The surface that this binder covers on the ImmA/IrrE family metallo-endopeptidase from Mycobacteriaceae is largely nonpolar, formed by short helices, their adjoining loops and several strands. The binder is a 63-residue minibinder that lays two helices against it. All structures and outcomes below are computed predictions, and none has been tested experimentally.

Target sequence: MTLRRGFKSESERIAAEQRQRLDLEADAPINPFALLSSHGITIRTPRDVHAMAVMPADTVEILTVGADYWSAITVRTPAGTVVVHNPQHERPRQHSNLTHELAHVLLGHTPGALQTVGGCVMRDFDEIQEEEAACLGDTLLAPRAALATAARRRLNLMQTAEWLGASTQLTRYRANTTGITRQYRGFASS

Starting binder sequence: MSEEEEEEKEKMEKFAERLIQNLEKFAEKVEKEKDNEELQEALAIFIAMVAAFIKSVIKKFSR

Folding the sequences together gives this model.
Amino acid sequence: MTLRRGFKSESERIAAEQRQRLDLEADAPINPFALLSSHGITIRTPRDVHAMAVMPADTVEILTVGADYWSAITVRTPAGTVVVHNPQHERPRQHSNLTHELAHVLLGHTPGALQTVGGCVMRDFDEIQEEEAACLGDTLLAPRAALATAARRRLNLMQTAEWLGASTQLTRYRANTTGITRQYRGFASS
Amino acid sequence: MSEEEEEEKEKMEKFAERLIQNLEKFAEKVEKEKDNEELQEALAIFIAMVAAFIKSVIKKFSR
């Protein structure tokens, strides 16, 4: 699936704007928990939802055992937007899950309608929306400007990932696709 | 599909069925307390979590 023209550049501008929102430089690491909170988004876990209303006893356990089958969801409620995320994932993955959901919010994406609670058909998420959210979400966490700074400071891949709060896999992917590995020879290039 | 993948599929399908049953029980509770905004919010979140889990299971074990 191909992103619309200019989306990657727009994603970099958005990442800088979100950093400015938190009084950060465009090349600084960003804390996704703080970023979502700055937008008035409530972050919850399945345990938090259980605490709100006693759900049937094994609900949290099932979602815990099934951790590989869900990452995060965005729910619009009368009280505001809630993101429920999987706390069983490693912290860098939690960060990517959160920026992915925030990307849906920033882009004005509407979650697919759920017509299947009594019906037989489940609808897939819009593939275009998911590609846009993946691109913007990855960019929010690992923007080109931050990668360039890491390269100038001669950080290796692992040091850069740790500094950004991102996985090494994501950090390598971002450095390759943004051209950082070409511009700064030796940075994560092999 | 390998035997191990078939067993995992069956396990996740049983989890999905139980989540649906739990959702139905919880929805009945919320119906009886319609003025409770916290329960209404929890129900909306629970529906979304169950739907996400089911969609993921279907996607992983279908083509």

At the outset, binder helix 1 runs along the target from Y69 to A53, while helix 2 reaches the strand residues I73, V75 and V84. Each variant is built on, and compared with, the best design so far, called the reference.

## Variant L19F/I58M

On this prediction, L19F/I58M would make binding weaker. Binder L19 rests against target T59 and I62, and phenylalanine keeps both while reaching L63. Binder position 58 makes no lasting contact with either side chain. Elsewhere, binder F53 loses target G66, so the ring may disturb neighbouring packing, although neither mutation is tested alone.

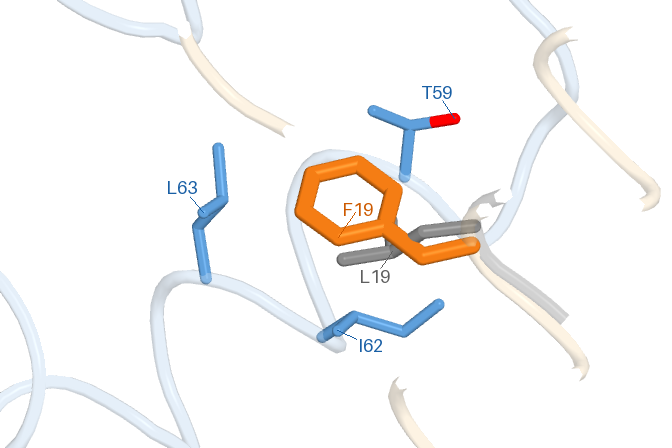
L19F is shown near target T59, I62 and L63, with the old side chain in gray, the new one in orange and target residues in blue. Each close-up shows one of several predicted models, with close polar atoms joined by dashes; the text counts only contacts that most of the models share.

## Variant I45R

The I45R variant is predicted to bind much worse. Binder I45, in helix 2, sits against target V49 and V75, and with arginine the binder has no reliable placement. The likely cause is a charge forced among valines that cannot compensate for its loss of water.

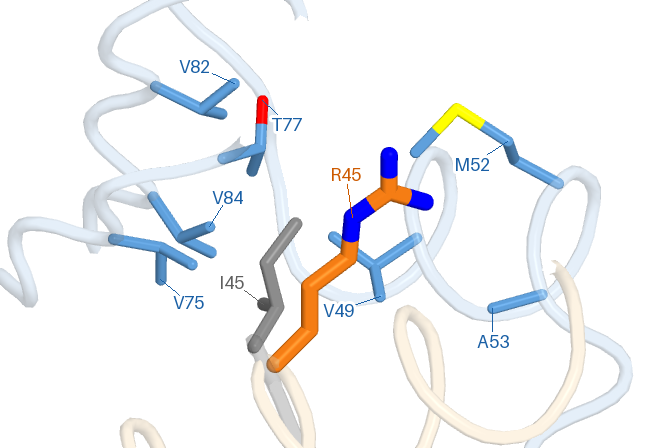
I45R is shown with target V49, M52, A53, V75, T77, V82 and V84.

## Variant A42P

Swapped into the reference, A42P boosts predicted binding. Binder A42 only grazes target V49, M52 and A53, whereas proline settles against M52 and A53. Proline often strains a helix, but here its compact nonpolar ring may suit the shallow site. Although binder E38 and M49 lose some packing, the mutation is carried forward.

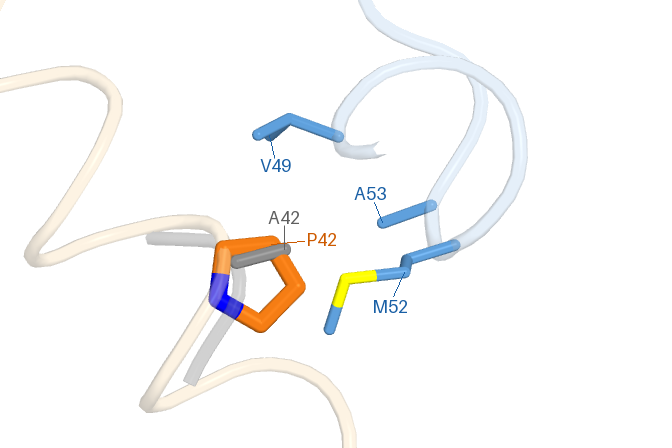
A42P is shown beside target V49, M52 and A53.

## Variant A48G/A52Q/S56N

Introduced into this binder, A48G/A52Q/S56N is a predicted improvement. Binder A52 scarcely reaches target Y69 and I73, but glutamine lies against W70 and I73 and hydrogen-bonds to the backbone of S71 and A72. Binder N56 keeps the serine's hydrogen bond to the target Y69 backbone, and position 48 remains marginal. An amide suits exposed backbone, making the glutamine a plausible but unproven source of the gain. All three mutations enter the reference.

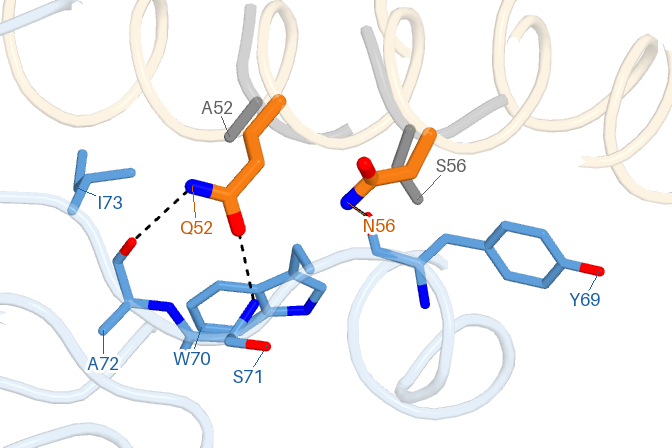
A52Q and S56N are shown along target Y69, W70, S71, A72 and I73.

## Variant L39K/I45L

L39K/I45L is expected to make binding stronger. Binder position 39 touches target A53 as either residue. In the reference, binder I45 contacts target V49 and V84, and leucine adds V75 and V82, while binder A44 also gains V75. Leucine branches farther from the backbone and may fit this valine cluster better, though the lysine could also contribute. Both are retained.

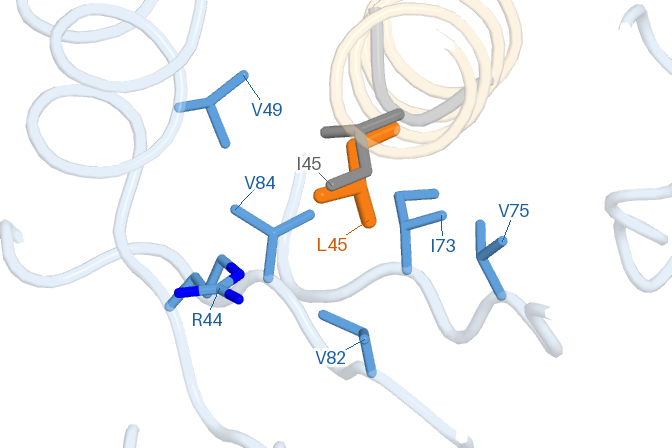
I45L is shown among target R44, V49, I73, V75, V82 and V84.

## Variant F26K/F46L

The F26K/F46L variant binds far worse in the prediction. Binder F26, in helix 1, covers target A53 and P56, but lysine keeps only P56. Binder F46 meets target M55 and T59, but leucine keeps only M55. The whole binder shifts, and binder L19, Q40 and L43 lose contacts. Removing both rings may leave this nonpolar target loop poorly covered.

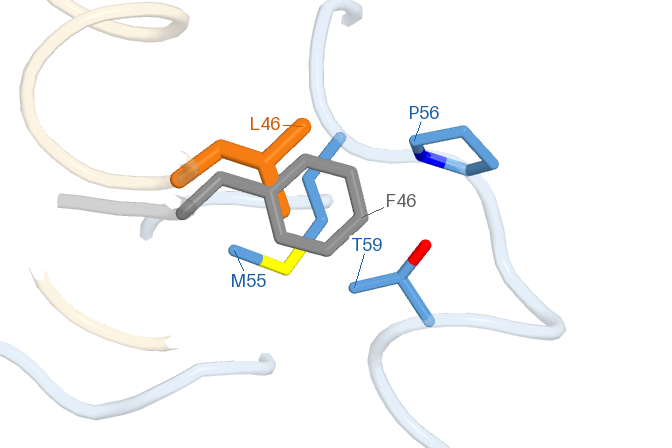
F46L is shown next to target M55, P56 and T59.

## Variant N22W/E41Y

Placed in the reference, N22W/E41Y severely impairs predicted binding. Binder N22 lies against target P56 and hydrogen-bonds to D58 and T59. Binder E41 forms a salt bridge with target R44 and touches M52, T77 and V82. With bulky aromatics at both sites, no dependable pose emerges. Lost polar pairing and crowding are both plausible causes, at either position.

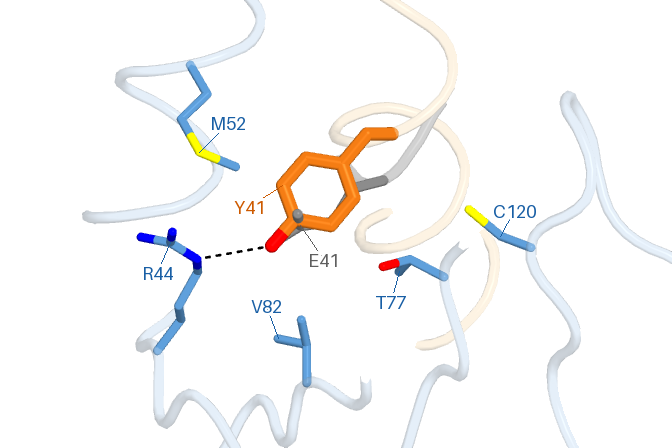
E41Y is shown with target R44, M52, T77, V82 and C120.

## Variant F46A

F46A is a roughly neutral change for predicted binding. Alanine gives up the ring's packing on target M55 and T59 and only brushes V49 and M55. Other contacts rearrange: binder L19 gains target T59 but loses L63, and binder K39 hydrogen-bonds to the target M52 backbone. The ring thus appears dispensable, which casts suspicion on F26K in the earlier pair. The reference keeps F46.

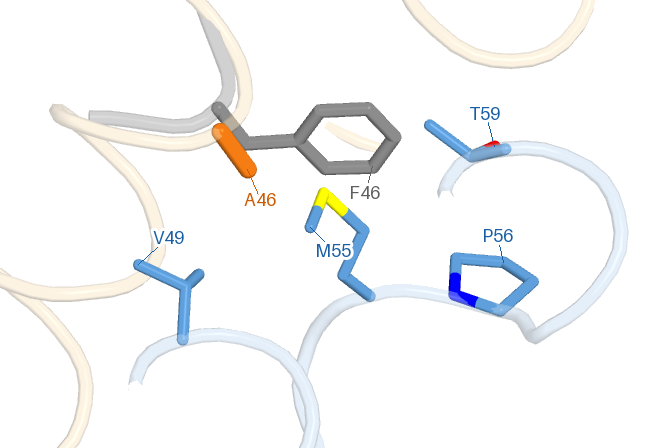
F46A is shown near target V49, M55, P56 and T59.

## Variant F53N

By this prediction, F53N would weaken binding. Binder F53 lies over target G66 and Y69, whereas asparagine contacts W70 instead. Helix 1 contacts also change, and binder E8 loses its hydrogen bond to target Y69. Glycine leaves room for a broad ring, and a small polar residue probably covers that space poorly.

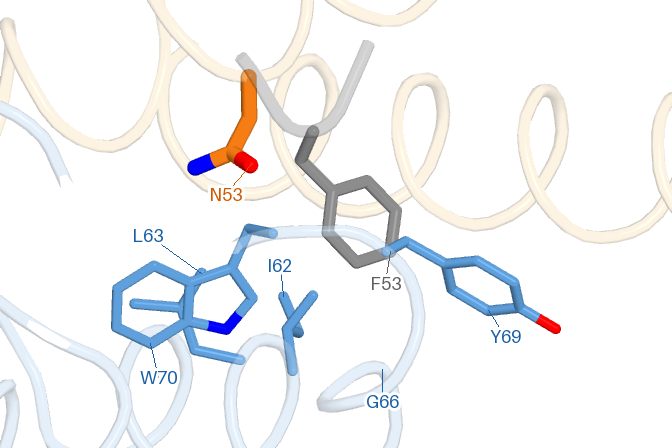
F53N is shown with target I62, L63, G66, Y69 and W70.

## Variant P42A/K60E

The P42A/K60E variant is predicted to bind about as well as the reference. Alanine at binder position 42 keeps target M52 but loses A53, and glutamate at 60 leans on target Y69 as lysine does. The contacts do not explain why undoing the earlier A42P gain costs so little, but proline appears inessential in this setting. The reference is unchanged.

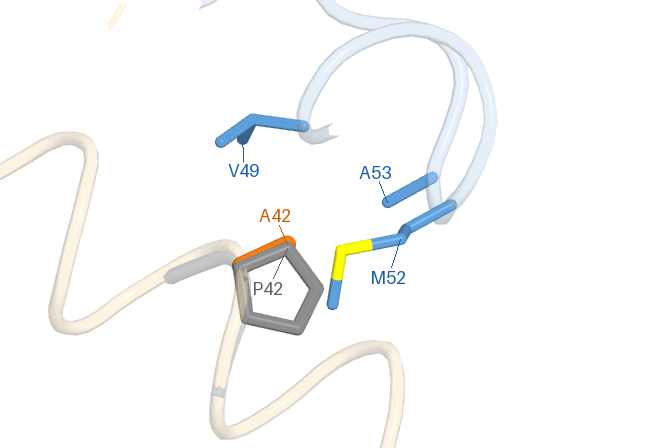
P42A is shown beside target V49, M52 and A53.

## Variant A44M/L45F/F53Y

Swapped into the reference, A44M/L45F/F53Y sharply reduces predicted binding. Methionine at binder position 44 keeps target V75 but loses C120, and tyrosine at 53 preserves the contacts with target G66 and Y69. Phenylalanine at 45 leaves target V75 and V82 and extends toward P46, L63, W70 and I73. Wider contact need not mean a better fit: the enlarged side chains may crowd the interface, though no single one can be blamed.

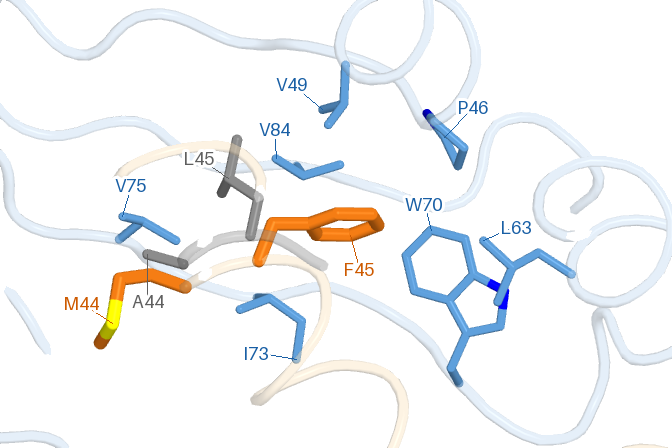
L45F and A44M are shown among target P46, V49, L63, W70, I73, V75 and V84.

## Variant P42V/I47G

Introduced into this binder, P42V/I47G improves predicted binding. Valine at binder position 42 keeps target M52 and A53 and adds V49, while glycine at 47 gives up most of the isoleucine's contact with target M122. Binder L23 now reaches target V117 and C120, although binder Q40, L43 and L45 lose some packing. Valine may fill its site more fully, or glycine may let the binder settle differently. Both are carried forward.

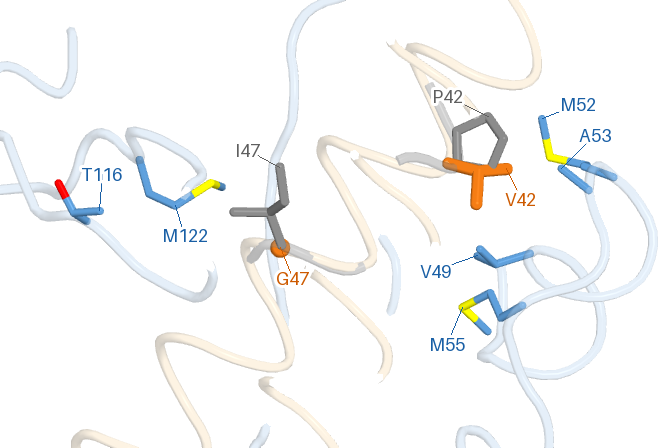
P42V and I47G are shown with target V49, M52, A53, M55, T116 and M122.

## Variant L19F/K55A

L19F/K55A would make binding much weaker, according to the prediction. Phenylalanine at binder position 19 touches target T59, I62 and L63, just as leucine now does. Alanine removes the salt bridge that binder K55 makes with target D124 in the reference, and binder L23 loses target V117 and C120. The missing charge pair is a plausible cause, but L19F also appears in an earlier unfavourable variant and may share responsibility.

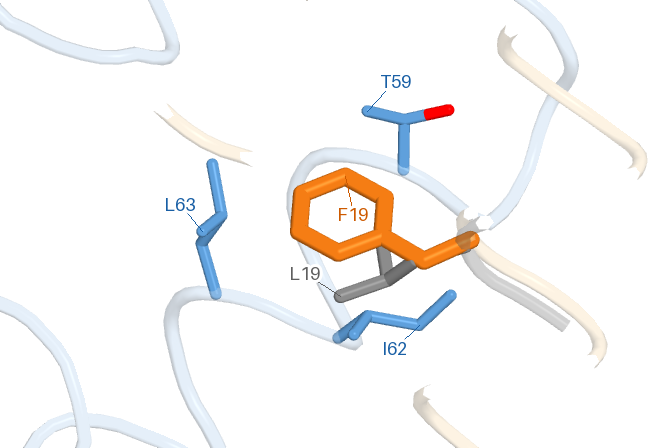
L19F is shown against target T59, I62 and L63.

## Variant M12V/N56D

The M12V/N56D variant is expected to bind far worse. Binder position 12 retains contact with target Y69. Aspartate at 56 also stays against Y69, but trades the hydrogen bond to its backbone for one to target S71 and touches W70. Farther away, binder E41 loses its salt bridge to target R44. Unlike serine or asparagine, a charged aspartate side chain cannot donate a hydrogen bond, which may matter here, though the valine is not excluded.

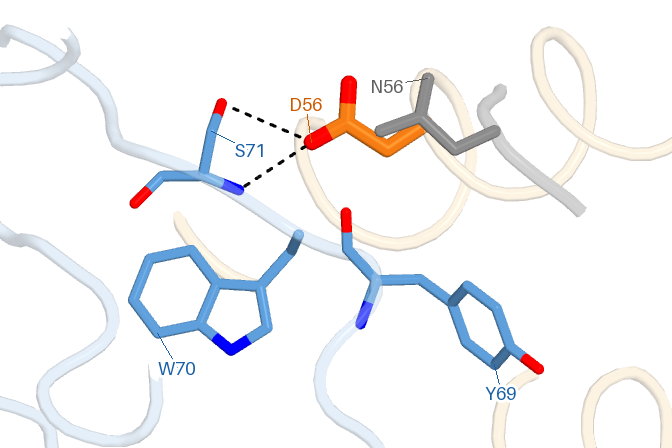
N56D is shown beside target Y69, W70 and S71.

## Variant E41Q/L43N

Placed in the reference, E41Q/L43N impairs predicted binding. Glutamine at binder position 41 keeps target M52 and T77 but loses V82 and the salt bridge to R44. Binder L43 only skims target C120, and asparagine makes no persistent contact. Because glutamine nearly matches glutamate in shape, the lost charge is the more evident explanation, although asparagine could also destabilise the helix.

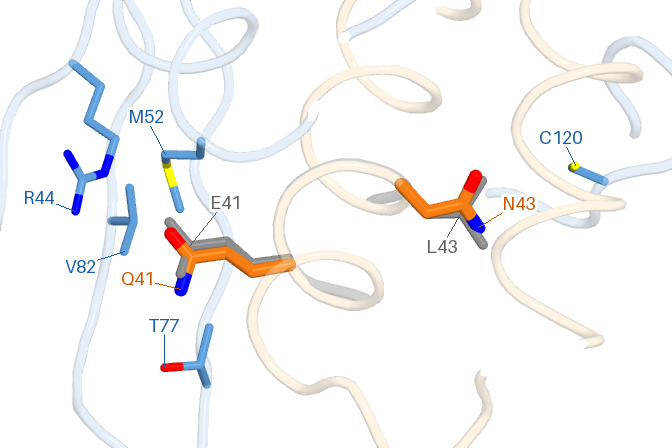
E41Q and L43N are shown with target R44, M52, T77, V82 and C120.

## Variant F26Y/E41D

F26Y/E41D is a major setback for predicted binding. In the reference, binder F26 covers target A53, M55 and P56, and binder E41 pairs with target R44. After these seemingly conservative mutations, the binder has no well-defined position. The added hydroxyl may be ill suited to the nonpolar loop, or the shorter acid may fall short of the arginine.

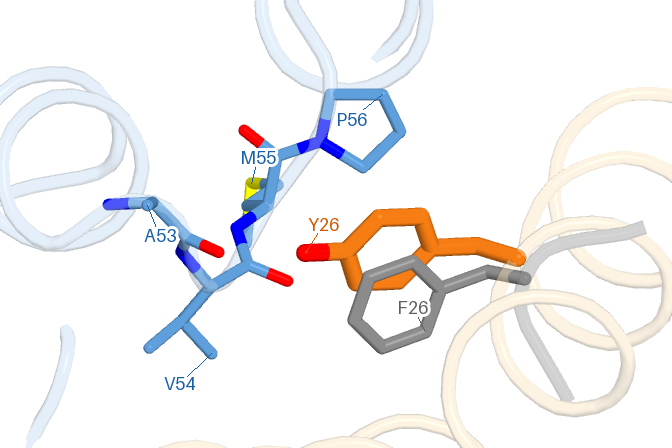
F26Y is shown near target A53, V54, M55 and P56.

## What the target asks of a binder

The best design is the P42V/I47G variant, which differs from the start by L39K/A42V/I45L/I47G/A48G/A52Q/S56N. It has a confidently modelled interface and is predicted to bind far better than the starting binder.

Final binder sequence: MSEEEEEEKEKMEKFAERLIQNLEKFAEKVEKEKDNEEKQEVLALFGGMVAQFIKNVIKKFSR

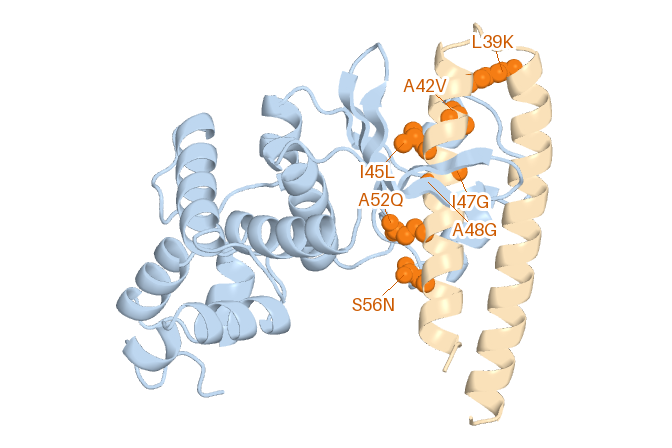
The whole final complex is shown with the target in pale blue, the binder in pale orange and side chains that differ from the start as orange spheres.

The predictions favour moderately sized nonpolar side chains at the centre: leucine at binder position 45 against target V75, V82 and V84, valine at 42 against target V49, M52 and A53, and leucine at 19 against target T59, I62 and L63. They favour phenylalanine at binder position 53, over target G66 and Y69, and at 26, over the target loop from A53 to P56. The ring at binder position 46 is dispensable.

Around this core, the favoured designs pair binder E41 with target R44 and binder K55 with target D124. They place neutral amides at binder positions 22, 52 and 56, where these hydrogen-bond to target T59 and to the target backbone at Y69, S71 and A72.

The clearest things to avoid are arginine at binder position 45 and a small polar residue at 53, each unfavourable when introduced alone. On evidence from combined mutations, the predictions also disfavour aromatic bulk at binder positions 19, 22 and 45, an acid at 56, and replacement of F26, E41 or K55.